# Designing a nanobody against 50S ribosomal protein L14e

The target was 50S ribosomal protein L14e.

Target sequence: MPAFSVGRICVKKRGREKGLRCVIVDEIDENYVLVTGPKKLSGVRRRRVNVDHLAPTEKAVRIRRGASDQDVLAALTRANLTSFLSGLPETPKSQEGEVPGNPSK

Starting nanobody, numbered sequentially along the chain: QVQLQESGGGLVQAGGSLRLSCAASGYTSSIFVMGWYRQAPGKEREFVAAINRGGITNYADSVKGRFTISRDNAKNTVYLQMNSLKPEDTAVYYCAALTLTGSIYDYWGQGTQVTVSS

In silico complex, binder last:
């Protein structure tokens, strides 16, 4: 149950999207869940996936069952998990402008 | 194990273009993200651009619209097309890779120098 529950972040194990990260947004039945990247964030399309084709991670985000891609993105942003989903770094401009005491390395 | 080799650096006048390449070898099926960082003298290393295996890209604000990252999966190579170069783009450019199971960029190239003269 906790492994493939709504909000769990998983890695796709099969197919064209293999290795990409996604969020479970709905539980369809004992074998199938609905996932999304969202596509704009991680490249995973919103679709039904067999749980045997997912590897759960220890990370999760709080969302309602059936959450839209927009709501999933907002929840990931609040949890600081967008970079984990995409693998892409946050924009450095925000970091440079917001850390006045950052020492030179 | 993954090895990264940069190429394409050099000296160019402001307004010019260069194309950097980063070839990955070894256990390349483990690569999730490849990207570019740069370090100018006296400054911290900063993010430039990255692309994940799903084709999703991100860019530092300072290079958006001028730089384009792309990849050739068949060659395990990423490219950084740098247009409209400015003197402030002068730096050592490093290729980096994040693996499917990694949480940080574990693999780095040795760097290639880009110098933009005014």
């Amino acid at each position: 149950m906790p492994a493939f529950s709504v909000g769990r972040i998983c890695v796709k194990k099969r197919g064209r999207e293999k290795g990409l990260r996604c969020v479970i947004v709905d539980e369809i039945d004992e074998n199938y869940v609905l996932v999304t990247g969202p596509k704009k964030l991680s490249g995973v399309r919103r679709r039904r996936v067999n749980v045997d084709h997912l590897a759960p991670t220890e990370k999760a985000v709080r969302i309602r069952r059936g959450a839209s891609d927009q709501d999933v993105l907002a929840a990931l942003t609040r949890a600081n998990l967008t970079s984990f989903l995409s693998g892409l770094p946050e924009t450095p401009k925000s970091q440079e402008g917001e850390v006045p005491g950052n020492p030179s390395k | 194990q993954v090895q990264l080799q940069e190429s394409g650096g050099g000296l160019v006048q402001a307004g010019g273009s260069l194309r950097l390449s980063c070839a990955a070898s070894g256990y390349t099926s483990s690569i999730f993200v490849m990207g570019w960082y740069r370090q100018a003298p006296g400054k911290e290393r900063e993010f430039v651009a990255a692309i994940n295996r799903g084709g999703i890209t991100n860019y530092a604000d300072s290079v958006k619209g001028r730089f384009t990252i792309s990849r050739d999966n068949a060659k395990n190579t990423v490219y950084l097309q740098m247009n409209s170069l400015k003197p402030e783009d002068t730096a050592v450019y490093y290729c980096a890779a994040l693996t499917l199971t990694g949480s940080i960029y574990d693999y780095w190239g040795q760097g290639t120098q880009v110098t933009v003269s005014s």

All structures and binding effects described here were computed, not measured.

## CDR2 beside target Leu20

Predicted affinity after G54W stood below that of the starting nanobody, which remained the current lead. Binder Gly54 had only grazed target Leu20, and with tryptophan no reliable binding arrangement emerged. The loop may have needed glycine's small size or backbone freedom.

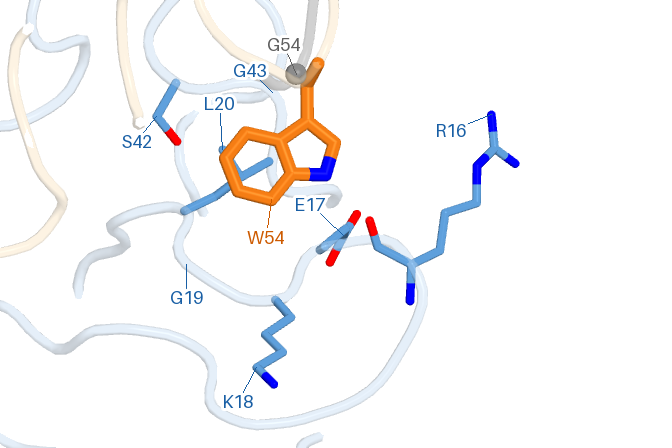
G54W laid onto the earlier pose near target Leu20, with the old side chain gray, the new one orange and target residues blue. Each close-up shows one of several predicted models, with close polar atoms joined by dashes; only those that persist from model to model count as bonds in the text.

## CDR3 and CDR1 at the target's strands

With T101F, the binder was predicted to bind more tightly, and this design became the current lead. Binder Thr101 had made no lasting contact, whereas phenylalanine rested on target Val11 and Ala55, probably burying their nonpolar side chains. The binder's backbone also gained hydrogen bonds, from Tyr59 to target Thr91 and from Thr99 to target Arg21.

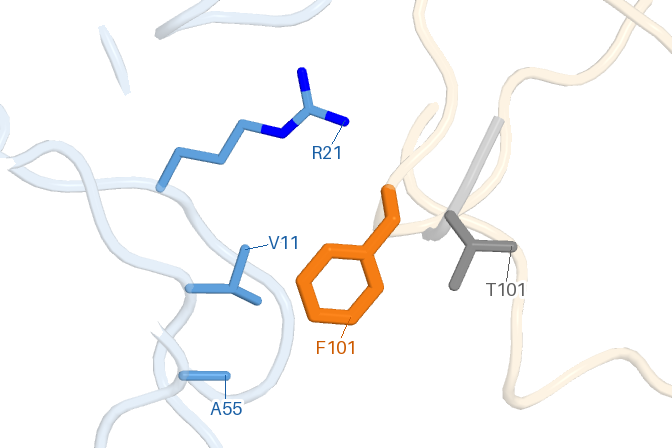
T101F beside target Val11, Arg21 and Ala55.

Modelling suggested that F32L enhanced recognition, and the replacement was kept. In CDR1, leucine preserved phenylalanine's contacts with target Leu20 and Arg21 but gave up those with Ser86 and Gly87. Binder Val33 now reached target Leu88, so removing the ring may have let the loop settle more comfortably.

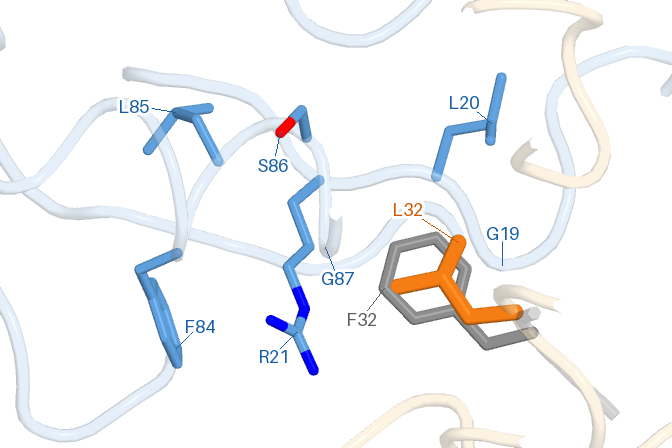
F32L among target Leu20, Arg21, Ser86 and Gly87.

## The target's loops and the Val11 patch

Together, L32N, V33A, R53V and Y105T greatly reduced predicted engagement relative to the current lead, and were dropped. No dependable complex emerged. Previously, binder Leu32 had touched target Leu20 and Arg21, and binder Val33 target Gly87 and Leu88. Binder Arg53 had lain along target Lys18 to Leu20, hydrogen bonding to the Lys18 backbone, while binder Tyr105 had bonded to target Gly87. No single replacement could be blamed.

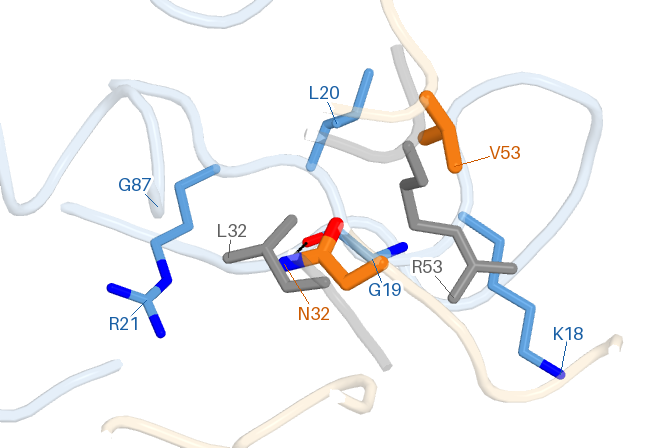
R53V and L32N near target Lys18 to Arg21.

Computed affinity after Y105H fell far below that of the current lead. Binder Tyr105 had leaned on target Pro89 and hydrogen bonded to the backbone of target Gly87. The histidine design could not be placed with confidence, perhaps because the shorter side chain could not supply both interactions.

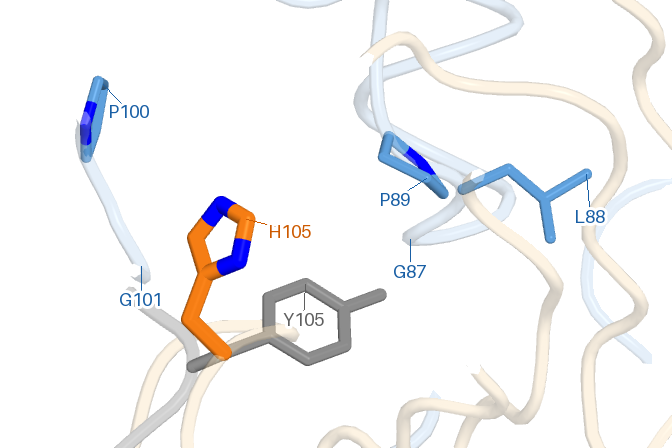
Y105H beside target Gly87, Leu88 and Pro89.

With F101W, the binder was expected to bind less tightly, so Phe101 stayed. Tryptophan still covered target Val11 and Ala55, and binder Phe47 gained a contact with target Pro92. The contacts did not explain the decline, although the larger ring may have fitted this small patch less well.

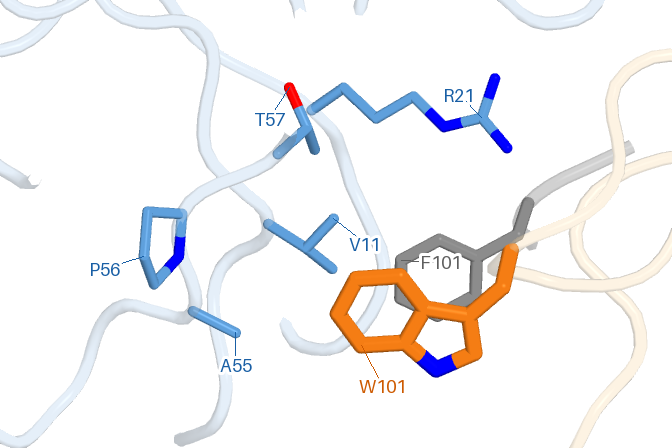
F101W near target Val11, Ala55 and Pro56.

The calculations suggested that N58K enhanced recognition, and it joined the current lead. In CDR2, lysine retained asparagine's contact with target Leu88 and its hydrogen bond to the Pro89 backbone, while adding packing against target Pro89, Glu90 and Thr91. Its long chain probably followed this loop better, and its positive charge may have suited the glutamate.

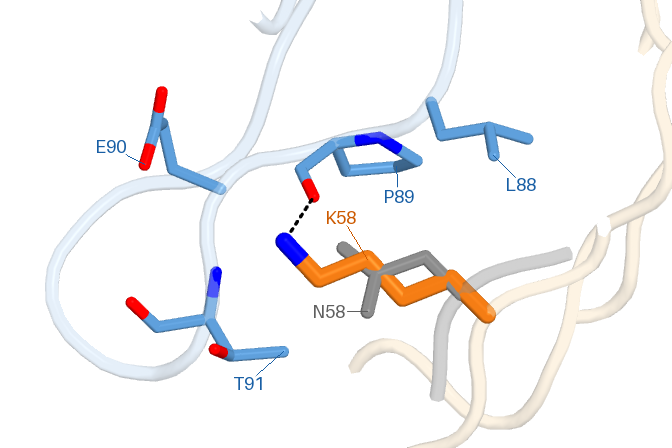
N58K along target Leu88 to Thr91.

## Around target Ser42 and Gly87

The combination V33P, I56W, T99H and I104L reduced modelled engagement and was set aside. Binder Pro33 kept valine's contacts, and position 104 still had none that persisted. Binder Trp56 exchanged isoleucine's partners, target Ser42, Gly43 and Leu88, for Lys40, Leu41, Leu73 and Ser86, while binder His99 lost the backbone bond to target Arg21.

The nanobody shifted, gaining hydrogen bonds elsewhere but separating its Leu32 from target Leu20 and Arg21 and its Phe47 from target Pro89. Tryptophan's bulk was a possible cause, though it was not tested alone.

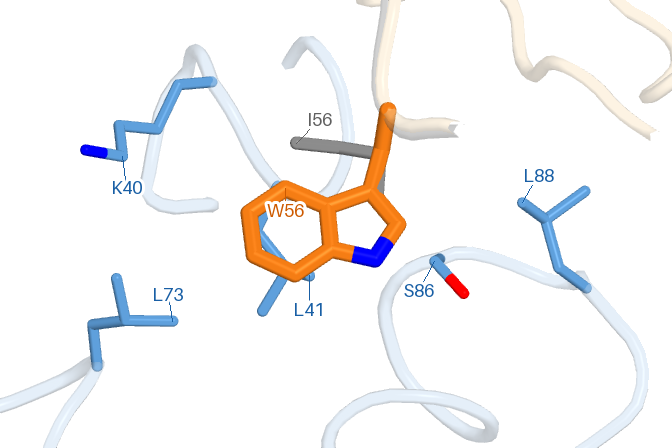
I56W near target Lys40, Leu41, Leu73 and Ser86, with the old binder laid onto the new pose.

Predicted affinity after N52V stood far below that of the current lead. Binder Asn52 had bridged the backbones of target Ser42 and Ser86 with hydrogen bonds. Valine's side chain could form neither, which plausibly explained why no convincing complex was found.

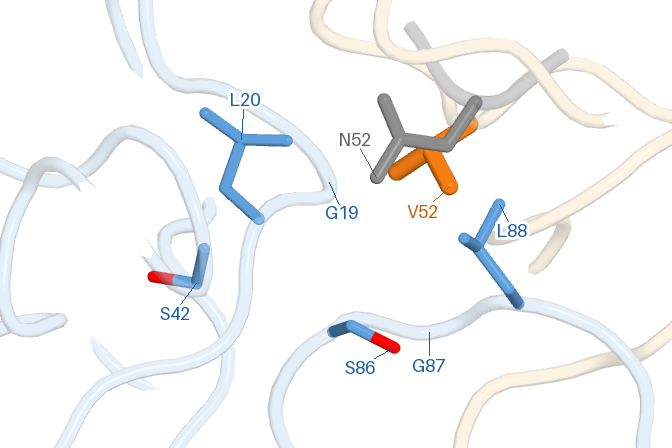
N52V near target Ser42 and Ser86.

With L98Y, the binder was predicted to bind much less tightly, and leucine was retained. Binder Leu98 had sat against target Gly87, whereas tyrosine merely brushed target Arg21. Hydrogen bonds from binder Gly102 to target Arg21 and from binder Tyr105 to target Gly87 also vanished, suggesting that the ring disturbed the rest of CDR3.

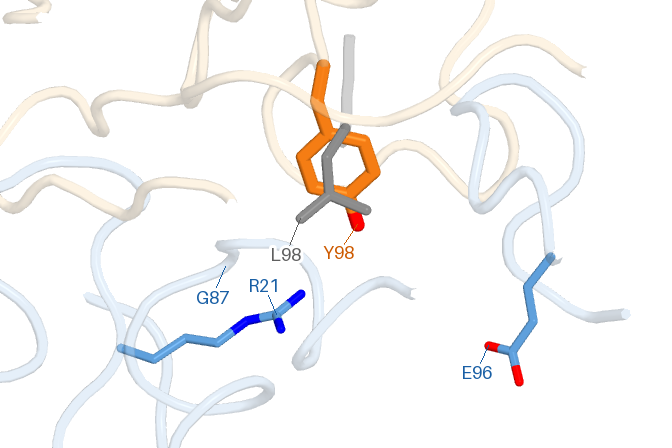
L98Y with target Arg21, Gly87 and Glu96.

Modelling suggested that Y105L severely hindered recognition, so it was discarded. Leucine kept neither of tyrosine's interactions with target Gly87 and Pro89. The binder moved, its Phe101 leaving target Ala55 and its Gly102 losing the bond to target Arg21. Like histidine, leucine apparently could not stand in for a long aromatic side chain tipped with a hydroxyl.

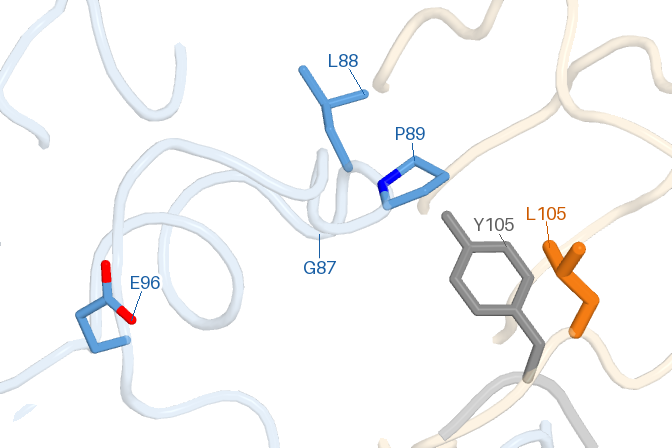
Y105L near target Gly87 to Pro89.

## CDR3 beside target Val11 and Arg21

The effect of F101Y was to reduce predicted engagement relative to the current lead. Both rings touched target Val11 and Ala55, so the contacts offered no explanation. Since tryptophan had also fared worse, this nonpolar patch may have preferred a ring without extra bulk or a polar group.

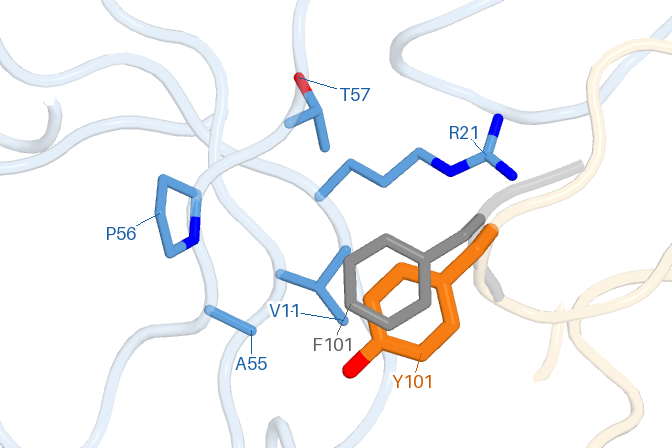
F101Y beside target Val11 and Ala55.

Computed affinity after L100V rose above that of the current lead, and valine was carried forward. Like leucine, it lay against target Gly19 and hydrogen bonded through its backbone to target Arg21. The unchanged contacts left the gain unexplained, though a beta-branched residue may have favored an extended backbone suited to that bond.

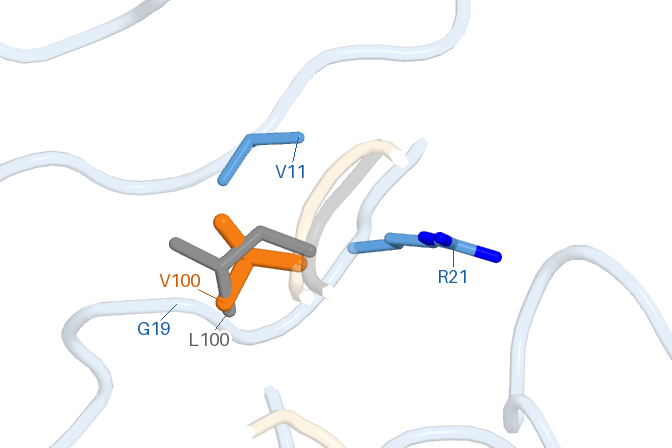
L100V with target Val11, Gly19 and Arg21.

## CDR1 and its neighboring loops

With V33A, M34V, G55D and I104S, the binder was expected to bind more tightly, and all four entered the current lead. Binder Ala33 only skimmed target Gly87 and Leu88, where valine had packed. The other three positions had no persistent target contact before or after. The contacts did not account for the improvement, and no replacement could be credited individually.

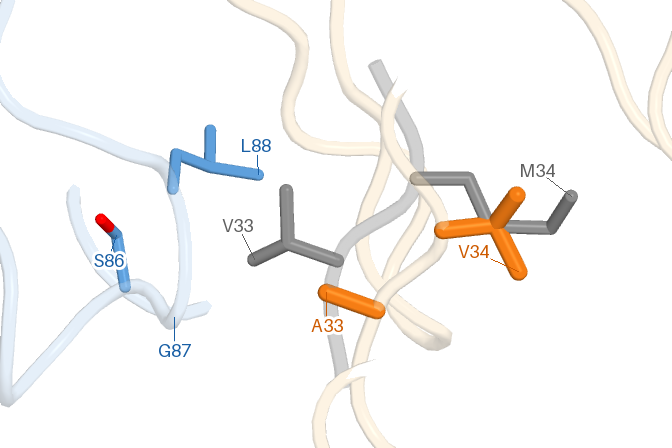
V33A and M34V with target Ser86, Gly87 and Leu88.

The calculations suggested that L32N, A33F, I56K and L98P together strongly hindered recognition, and none was kept. The design had no credible bound position. Binder Leu32, Ile56 and Leu98 had supplied nonpolar packing, with Ile56 spanning target Lys40 to Gly43 and Leu88. Lost packing, crowding at binder position 33, repulsion from target Lys40 or a proline-constrained backbone could each have contributed.

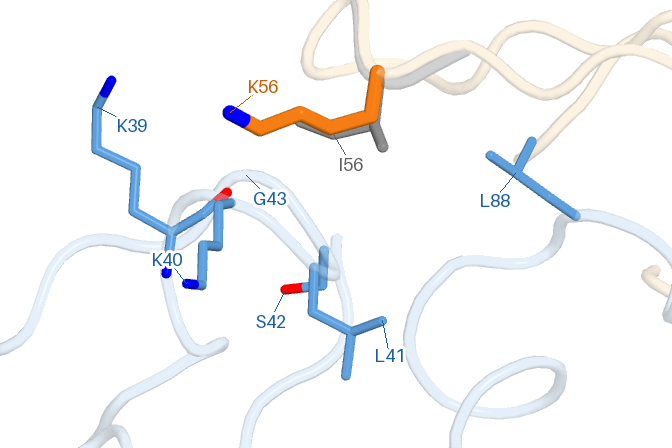
I56K laid onto the earlier pose beside target Lys39 to Gly43 and Leu88.

Jointly, I56T, Y59F, L98V and T99F reduced modelled engagement, leaving the current lead unchanged. Binder Thr56 kept only target Leu88, releasing the stretch from Lys40 to Gly43. The other replaced positions preserved their contacts, and binder Leu32 and Ala33 gained packing against target Gly87. The smaller, more polar threonine was therefore a likely but unproven cause.

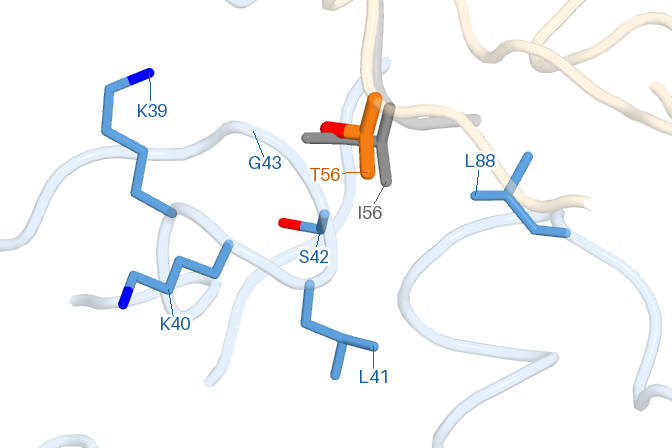
I56T near target Lys40 to Gly43 and Leu88.

Predicted affinity after L32Y, A33S, T57V and K58H stood below that of the current lead. Binder Tyr32 added packing against target Ser86 and Gly87 and hydrogen bonds to the Arg21 and Leu85 backbones. Binder Ser33 bonded to target Gly87, and binder Val57 remained peripheral. However, binder His58 lacked lysine's contact with target Thr91, binder Leu98 left target Gly87, and binder Asn52 switched its bond from target Ser42 to Leu41. The added hydrogen bonds may not have repaid these changes and the cost of displacing water.

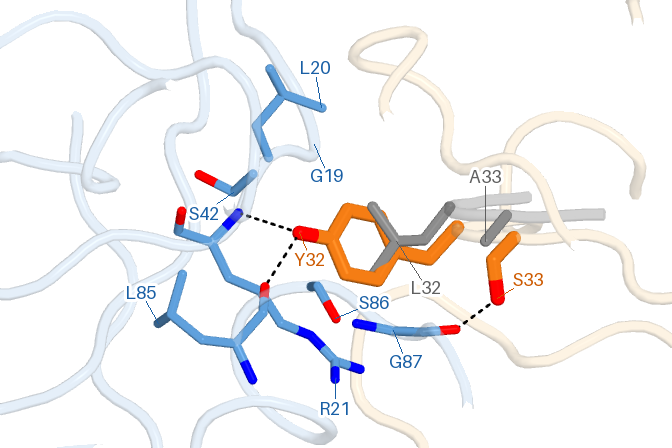
L32Y and A33S near target Arg21, Leu85 and Gly87.

With L32V, the binder was predicted to bind far less tightly, so Leu32 stayed. Valine touched target Gly19 instead of Leu20 and Arg21. Although binder Asn52 gained contact with target Leu20, binder Arg53 and Val100 both left target Gly19, and Val100 lost its backbone bond to target Arg21. Leucine's extra reach probably helped hold these loops in place.

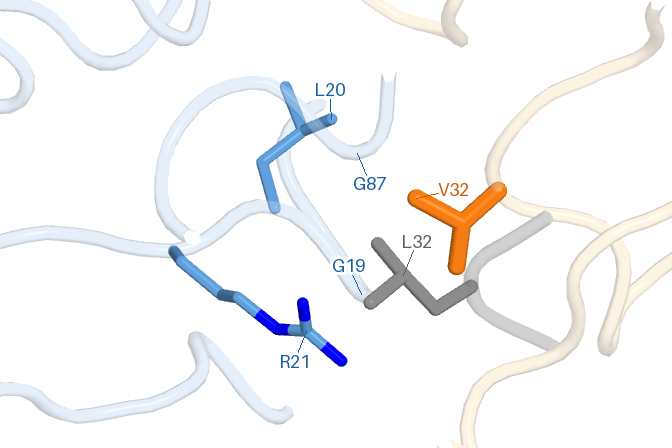
L32V beside target Gly19, Leu20 and Arg21.

## The whole interface

The best design carried F32L, V33A, M34V, G55D, N58K, L100V, T101F and I104S. It was predicted to bind far better than the starting nanobody, with a confidently modelled interface.

Final sequence: QVQLQESGGGLVQAGGSLRLSCAASGYTSSILAVGWYRQAPGKEREFVAAINRGDITKYADSVKGRFTISRDNAKNTVYLQMNSLKPEDTAVYYCAALTVFGSSYDYWGQGTQVTVSS

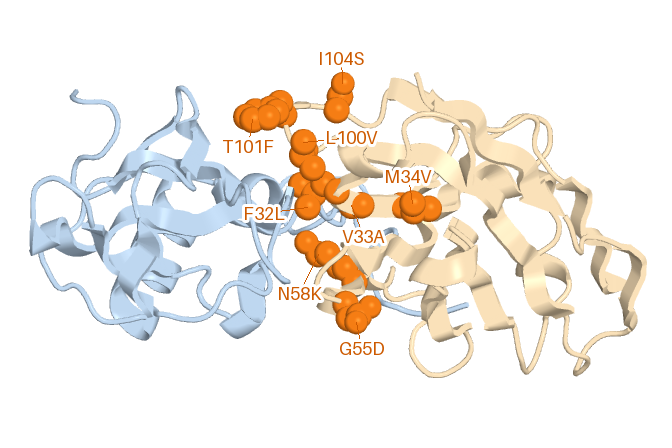
The final complex, with the target pale blue, the binder pale orange and side chains that differ from the start as orange spheres.

The predictions favored a binder that hydrogen bonded to the target's backbone: Asn52 to target Ser42 and Ser86, Arg53 to target Lys18, the long Lys58 to target Pro89, and Tyr105 to target Gly87. In return, the binder's own backbone at Thr99, Val100 and Gly102 held target Arg21.

Around these bonds, they favored closely fitted nonpolar side chains on the binder: leucine at 32 against target Leu20 and Arg21, isoleucine at 56 along target Lys40 to Gly43, leucine at 98 on target Gly87, valine at 100 on target Gly19, and phenylalanine at 101 over target Val11 and Ala55. Framework Phe47 covered target Pro89 and Thr91 but was never varied.

The predictions argued most clearly against removing the hydrogen-bonding groups of binder Asn52 or Tyr105, shortening Leu32 to valine, or putting tyrosine at 98. They also disfavored tryptophan at 54 and rings larger than phenylalanine's at 101.